# Nanobody substitutions against the abortive phage infection protein

Target, abortive phage infection protein (possibly a single domain): MTNEEAASLIQKLRERELESYRVSKDDFLLFRAVLTKQEDFLSFRGNAQHRGDVIYTYEPGWTK

Starting nanobody binder, numbered sequentially like the target: QVQLVESGGGLVQAGGSLRLSCAASGYGITLLTMGWFRQAPGKEREGVAAMLFDNDRTLYADSVKGRFTISRDKGKNTVYLQMDSLKPEDTATYYCAAEFLNEDGEFGEQWGQGTQVTVSS

Predicted complex (target, then binder):
């Protein structure tokens, strides 16, 4: 996984093009490094899976 | 394997301040992030503030910027949320959350049981 691929996936989650994305254990640290640079990092939730995979979803807080 | 203990909630008048703390305990883990979420009755849980342990970067929800400050004790797995200029809309249960890697390098998350913050007008 490249930084550009991670950024594209993050944008797809944000735009609801993807409902969720399963990040492999091997890709996790790279994906997280890109994700933590986002201003809306707190709106993403990682759910641990078996063997170190993580499913990310976009779960923003409520809006006014 | 990881335990989070929140404290510091309570009742305060609008304009007042509170300081929440969250202590993480466990061994064989690497903390990645500790932060705070809140949920008011009938509302969705929202992120409030987070601290990234690799570079000490802090992140805040727009609704709390300039009023809330997250900090941590050096050498401890404890974070604090200083909440100033509190408003009635800050009333919620506040949850500490942590992201970590276990001894096998696998991602995990843990949540505290929550502490109530009530801001009266």
């Amino acid at each position: 996984m490249t930084n550009e691929e991670a950024a594209s996936l993050i944008q797809k989650l944000r735009e609801r093009e993807l409902e969720s994305y399963r990040v492999s254990k091997d890709d996790f640290l790279l994906f997280r490094a890109v994700l933590t640079k986002q201003e809306d990092f707190l709106s993403f939730r990682g759910n641990a899976q078996h063997r170190g995979d993580v499913i990310y979803t976009y779960e923003p807080g409520w809006t006014k | 394997q990881v335990q989070l203990v929140e404290s510091g909630g309570g009742l305060v008048q609008a304009g007042g301040s509170l300081r929440l703390s969250c202590a993480a305990s466990g061994y064989g883990i690497t903390l990645l992030t500790m932060g705070w979420f809140r949920q008011a009755p009938g509302k969705e849980r929202e992120g409030v503030a987070a601290m990234l342990f690799d570079n000490d970067r802090t992140l805040y929800a727009d609704s709390v910027k300039g009023r809330f400050t997250i900090s941590r004790d050096k050498g401890k797995n404890t974070v604090y949320l200083q909440m100033d200029s509190l408003k009635p809309e800050d009333t919620a249960t506040y949850y500490c959350a942590a992201e970590f890697l276990n001894e096998d390098g696998e991602f995990g998350e843990q949540w505290g049981q929550g502490t109530q913050v009530t801001v009266s007008s």

All structures and effects on binding reported here came from computation rather than experiment.

## 1. Binder positions 54 and 107

The Asp54→Leu + Phe107→Tyr variant's predicted engagement with the target faded. In CDR3, Tyr107 kept the phenylalanine's packing against target Phe28, Gly46, Ala48 and Val54, though its hydroxyl may have suited this nonpolar patch poorly. In CDR2, Leu54 gave up a marginal contact with target Arg32. Binder Leu32 also lost its backbone hydrogen bond to that arginine, and binder Ala50 left target Leu42. The starting design remained the parent, the best design so far.

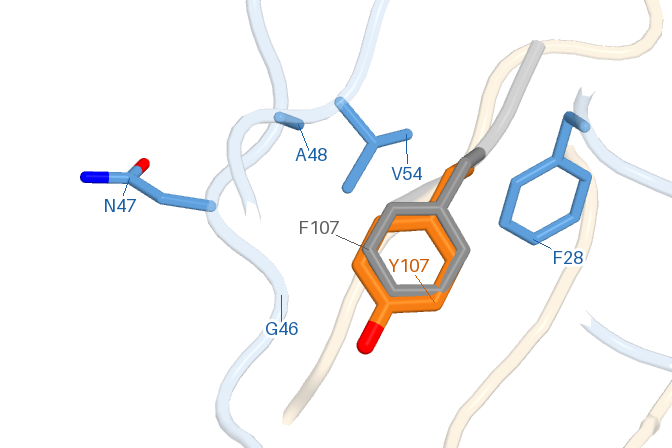
Phe107→Tyr near target Phe28, Gly46, Ala48 and Val54, with the old side chain gray, the new one orange and target residues blue. In every panel, a dashed line is a polar contact in that particular model; the text follows the consensus of the predictions, so the two can differ.

## 2. Binder positions 52 and 57

Introducing Leu52→Ile + Arg57→Asn into CDR2 left predicted affinity about the same. Isoleucine preserved packing against target Thr36 and Phe41, whereas asparagine lost the arginine's hydrogen bond to the target Thr36 backbone and its contact with target Lys37. New contacts elsewhere, including binder Phe37 against target Leu42, may have compensated. The parent was retained.

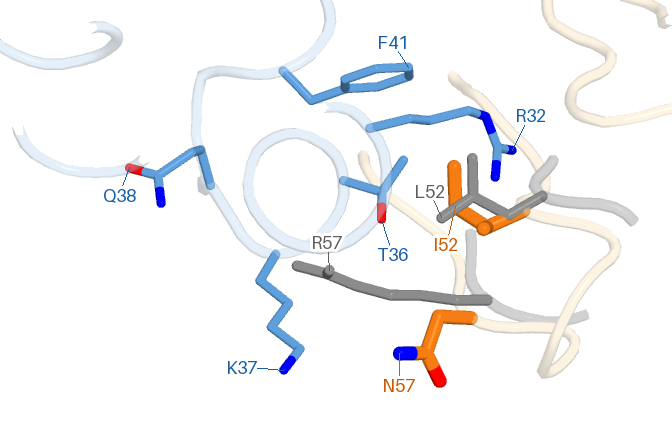
Leu52→Ile + Arg57→Asn near target Thr36, Lys37 and Phe41.

## 3. Binder positions 54 and 109

Asp54→His + Glu109→Ala rendered the binder neither clearly more nor less potent in the model. His54 made no persistent contact, and Ala109 removed a CDR3 salt bridge to target Arg45. That bridge and the aspartate's glancing contact with target Arg32 thus appeared dispensable in this parent, which was kept.

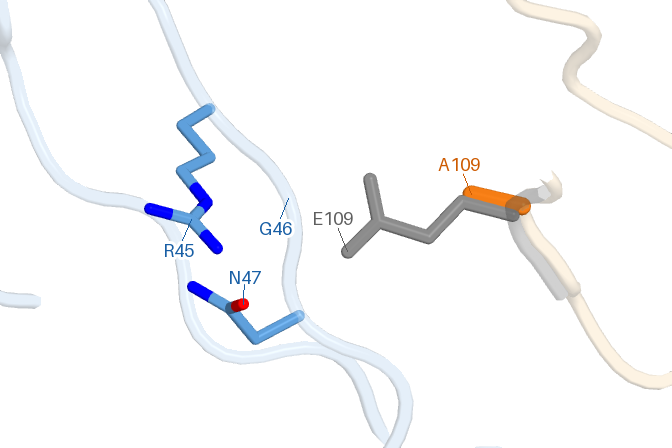
Glu109→Ala beside target Arg45.

## 4. Binder positions 57 and 101

The computed effect of Arg57→Asp + Leu101→Val on binding was strongly detrimental. In the parent, Arg57 reached target Thr36 and Lys37, and CDR3 Leu101 lay against target Phe28. Shorter side chains might have fallen short at either site, but the variant could not be placed reliably on the target and was discarded.

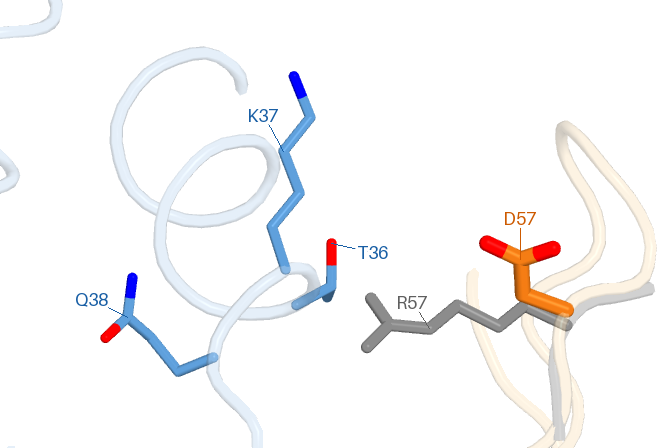
Arg57→Asp near target Thr36 and Lys37.

## 5. Binder positions 32 and 104

The Leu32→Phe + Asp104→Lys variant's modelled engagement fell sharply. CDR1 Leu32 had nestled against target Phe28 and Arg32, and the backbone of CDR3 Asp104 had hydrogen-bonded to target Lys25. Crowding by the ring or repulsion between lysines was plausible, but the binding geometry was too uncertain to tell. The parent stood.

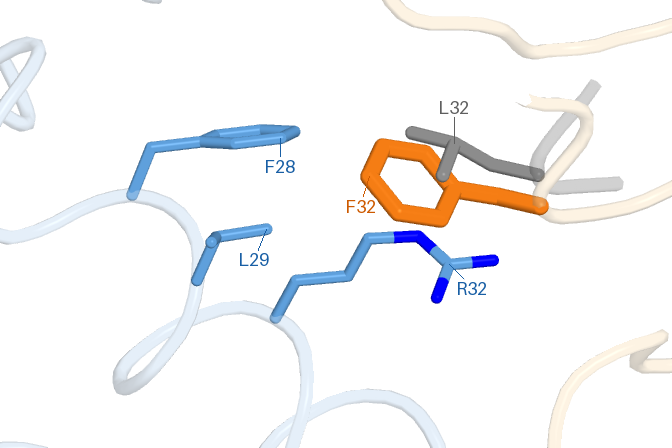
Leu32→Phe beside target Phe28 and Arg32.

## 6. Binder positions 107 and 109

Introducing Phe107→Met + Glu109→Asp decreased predicted affinity. No dependable complex emerged. Because the parent's bridge from Glu109 to target Arg45 had seemed expendable in candidate 3, the likelier cause was exchanging a flat ring for a flexible chain on the patch around target Phe28. Neither substitution was kept.

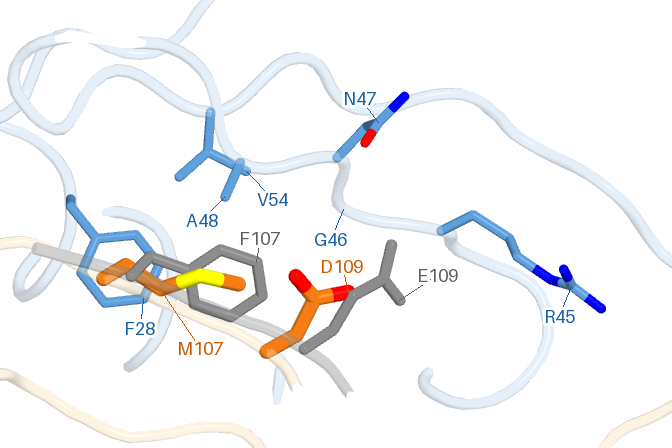
Phe107→Met + Glu109→Asp near target Phe28, Arg45 and Val54.

## 7. Binder positions 33 and 57

Thr33→Phe + Arg57→Asp rendered the binder less potent in the prediction. Phenylalanine could not reproduce the CDR1 threonine's hydrogen bond to target Arg32, nor could aspartate donate one to the target Thr36 backbone. Without a trustworthy model of the complex, these explanations remained tentative. The parent was unchanged.

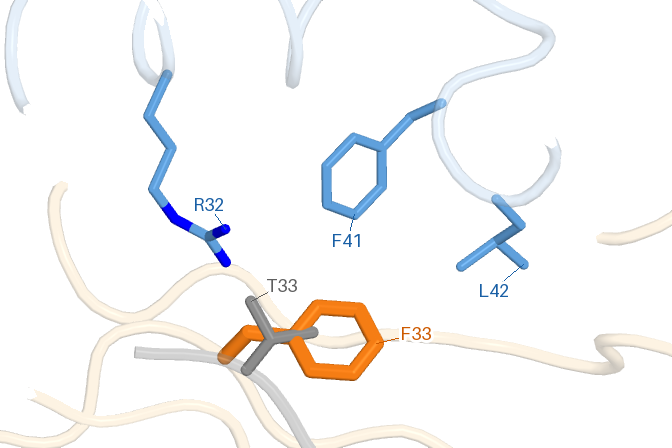
Thr33→Phe near target Arg32, Phe41 and Leu42.

## 8. Binder positions 33 and 52

The predicted effect of Thr33→Asp + Leu52→Ile was favorable. At position 33, a salt bridge replaced the hydrogen bond to target Arg32, while Ile52 kept contact with target Thr36 but not Phe41. Binder Glu109 switched from target Arg45 to Lys64, which also met binder Trp111. The added charge pairing was a plausible source of the gain, although it was not tested alone. This candidate became the parent.

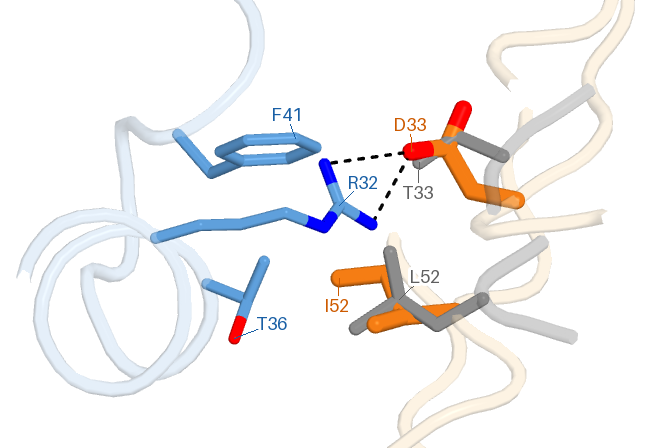
Thr33→Asp + Leu52→Ile near target Arg32, Thr36 and Phe41.

## 9. Binder positions 32 and 107

The Leu32→Ala + Phe107→Val variant's predicted engagement weakened greatly. Both original side chains had leaned on target Phe28, with binder Phe107 also covering target Ala48 and Val54. Shrinking them together probably left this nonpolar surface underfilled, although the variant's placement was uncertain. It was not carried forward.

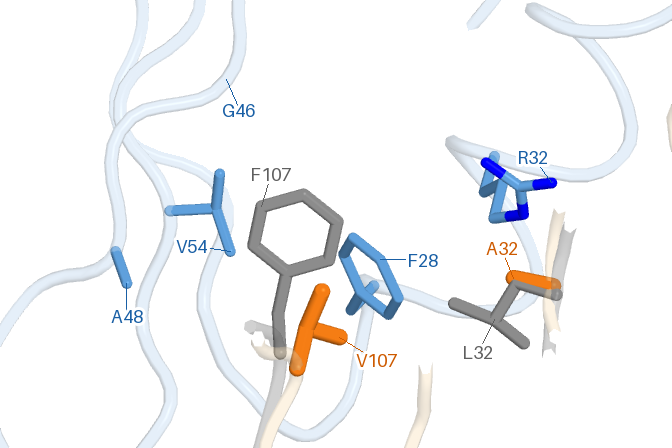
Leu32→Ala + Phe107→Val laid onto the parent's pose, near target Phe28, Arg32, Ala48 and Val54.

## 10. Binder positions 32 and 99

Introducing Leu32→Phe + Glu99→Asp markedly decreased computed affinity. No reliable binding mode was found. The shorter CDR3 acid might have missed target Arg32, the salt-bridge partner of Glu99. Phenylalanine at binder position 32 had also featured in candidate 5, hinting at a poor fit beside target Phe28. The parent was retained.

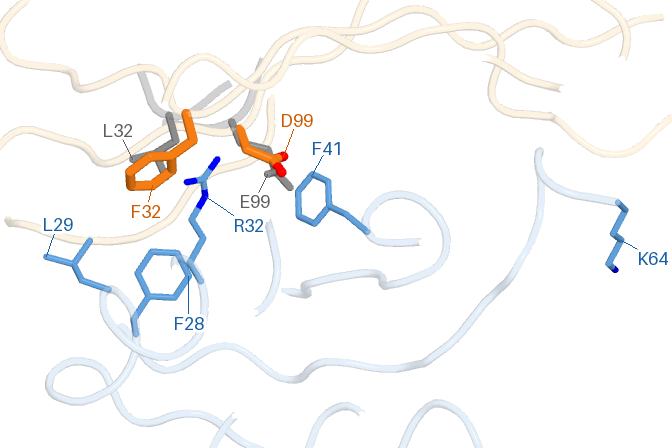
Leu32→Phe + Glu99→Asp near target Phe28 and Arg32.

## 11. Binder positions 54 and 57

Asp54→Val + Arg57→His rendered the binder far less potent in the model. In this parent, Asp54 formed a salt bridge with target Arg32, which valine could not supply, and Arg57 hydrogen-bonded to the backbone of target Thr36 and Lys37. The variant's own contacts could not be assigned with confidence, and it was set aside.

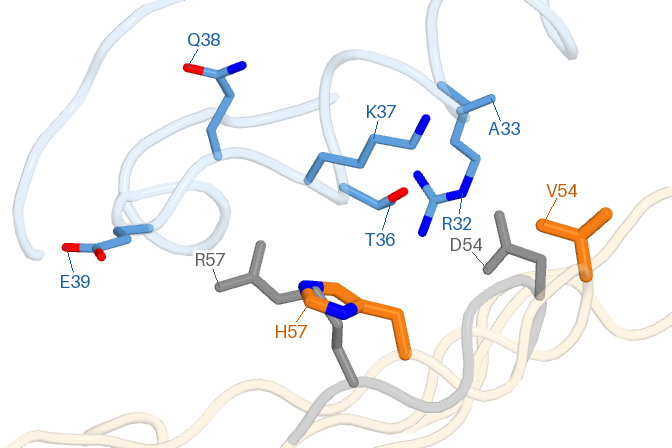
Asp54→Val + Arg57→His near target Arg32, Thr36 and Lys37.

## 12. Binder positions 54 and 105

The modelled effect of Asp54→Arg + Gly105→Ala was severely detrimental. CDR3 Ala105 only grazed target Lys25, as the glycine had. Arg54 lost the bridge to target Arg32 and found no stable partner, suggesting that the missing negative charge mattered most. The parent stayed in place.

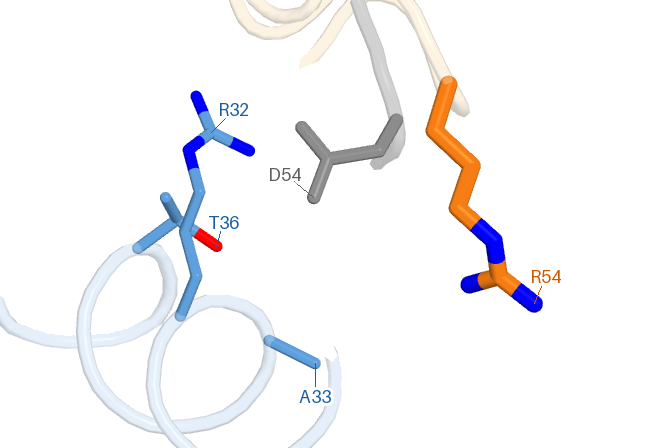
Asp54→Arg near target Arg32 and Thr36.

## 13. Binder positions 33 and 54

The Asp33→Thr + Asp54→Gly variant's predicted engagement dropped steeply. Both positions lost their salt bridges to target Arg32, although Thr33 regained its hydrogen bond. Contacts with target Thr63 and Lys64 also disappeared. A neutral hydrogen bond apparently could not replace charge pairing here, and the aspartates were retained.

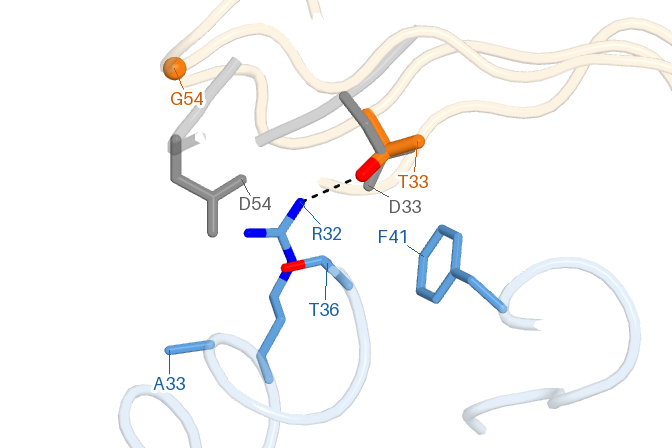
Asp33→Thr + Asp54→Gly around target Arg32.

## 14. Binder positions 55 and 106

Introducing Asn55→Asp + Glu106→Asn increased predicted affinity. CDR3 Asn106 stayed against target Gly52 and added a hydrogen bond to target Lys25, while CDR2 position 55 had no lasting contact before or after. Binder Phe37 gained packing with target Leu42. These gains may have outweighed the separation of binder Arg57 from target Lys37 and of binder Glu109 from target Lys64. The candidate became the parent.

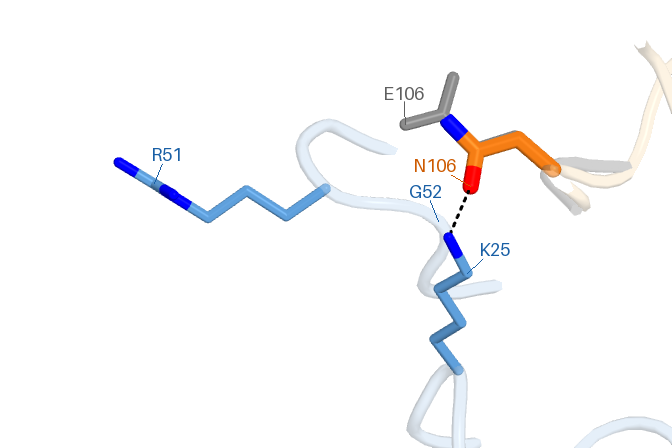
Glu106→Asn near target Lys25 and Gly52.

## 15. Binder positions 57 and 105

Arg57→Trp + Gly105→Lys rendered the binder less potent by computation. The bulky tryptophan merely brushed target Thr36, losing the hydrogen bond to its backbone, and Lys105 brought a like charge near target Lys25. Either could have contributed, despite new framework contacts with target Gly61 and Trp62. The parent was kept.

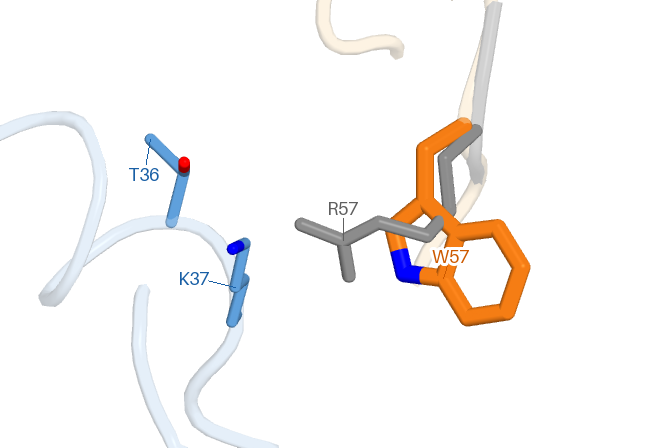
Arg57→Trp beside target Thr36 and Lys37.

## 16. Binder positions 57 and 100

The predicted effect of Arg57→His + Phe100→Tyr was favorable. Histidine preserved the hydrogen bond to the target Thr36 backbone and added packing against target Thr36 and Lys37. Binder Asp55 now formed a salt bridge with that lysine, perhaps helped by removal of the nearby arginine's charge. CDR3 position 100 made no persistent contact with either ring. The result suggested that losing Asp54 had been the greater liability in candidate 11. This design became the parent.

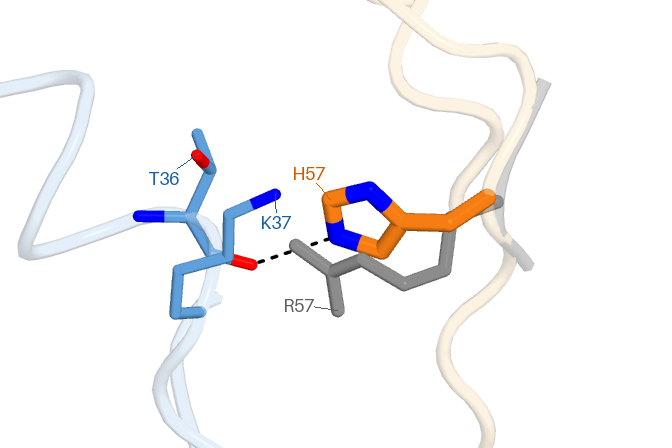
Arg57→His beside target Thr36 and Lys37.

## 17. Binder positions 54 and 106

The Asp54→Phe + Asn106→Ile variant's computed engagement diminished greatly. Phe54 lost the bridge to target Arg32, and Ile106 still touched target Gly52 but could not hydrogen-bond to target Lys25. Binder Leu32 lost its backbone hydrogen bond and binder Asp55 its salt bridge. Renewed pairing of binder Glu99 with target Arg32 apparently did not compensate, and the parent was retained.

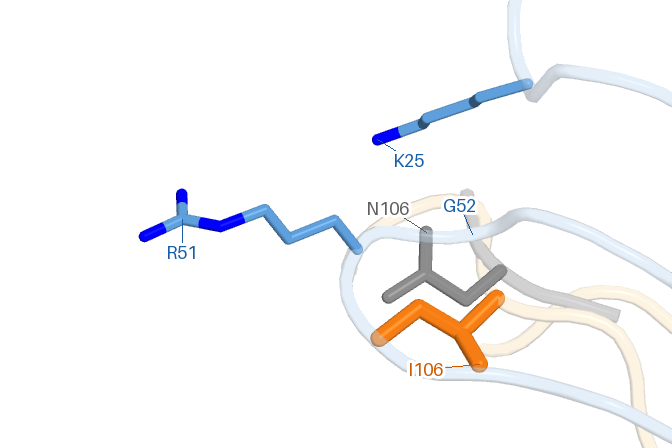
Asn106→Ile near target Lys25 and Gly52.

## 18. Binder positions 106 and 107

Introducing Asn106→Ser + Phe107→Lys sharply decreased predicted affinity. The shorter serine scarcely reached target Lys25 or Gly52. Lys107 lay against target Phe28 and Val54 and hydrogen-bonded to the target Gly46 backbone, but lost target Ala48 and placed a charge on a nonpolar patch, probably at a cost. Binder Arg45 also approached the like-charged target Arg45. Neither substitution was adopted.

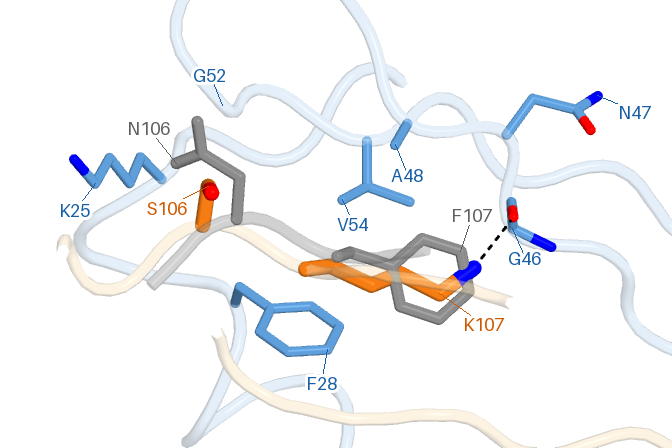
Asn106→Ser + Phe107→Lys near target Lys25, Phe28, Gly46, Gly52 and Val54.

## Final design and preferences of the target

Candidate 16 was the best overall, carrying Thr33→Asp + Leu52→Ile + Asn55→Asp + Arg57→His + Phe100→Tyr + Glu106→Asn. Its interface was modelled confidently, and its predicted binding was far better than that of the starting design.

Final sequence: QVQLVESGGGLVQAGGSLRLSCAASGYGITLLDMGWFRQAPGKEREGVAAMIFDDDHTLYADSVKGRFTISRDKGKNTVYLQMDSLKPEDTATYYCAAEYLNEDGNFGEQWGQGTQVTVSS

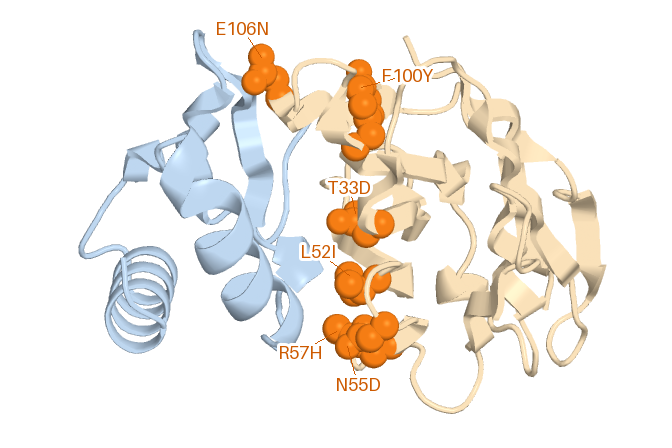
The final complex, with the target pale blue, the binder pale orange and side chains that differ from the start as orange spheres.

Because substitutions were always paired, individual preferences remained inferences. The predictions favored aspartates at binder positions 33 and 54 facing target Arg32, and nonpolar coverage of target Phe28 by binder Leu32, Leu101 and Phe107. Along the edge of the site, they favored binder His57 at the target Thr36 backbone, Asp55 opposite target Lys37, and the neutral, polar Asn106 beside target Lys25. Binder Ala50, Ile52 and Leu59 supplied nonpolar packing around target Phe41, and framework residues Phe37, Glu44, Arg45 and Trp111 contacted target Trp62.

The predictions disfavored resizing binder Leu32 or Leu101, replacing Phe107, removing Asp54 once it was paired with target Arg32, and placing aspartate or tryptophan at binder position 57. Variants with added lysine near target Lys25 also fared worse, whereas binder Glu109 appeared dispensable in the starting design.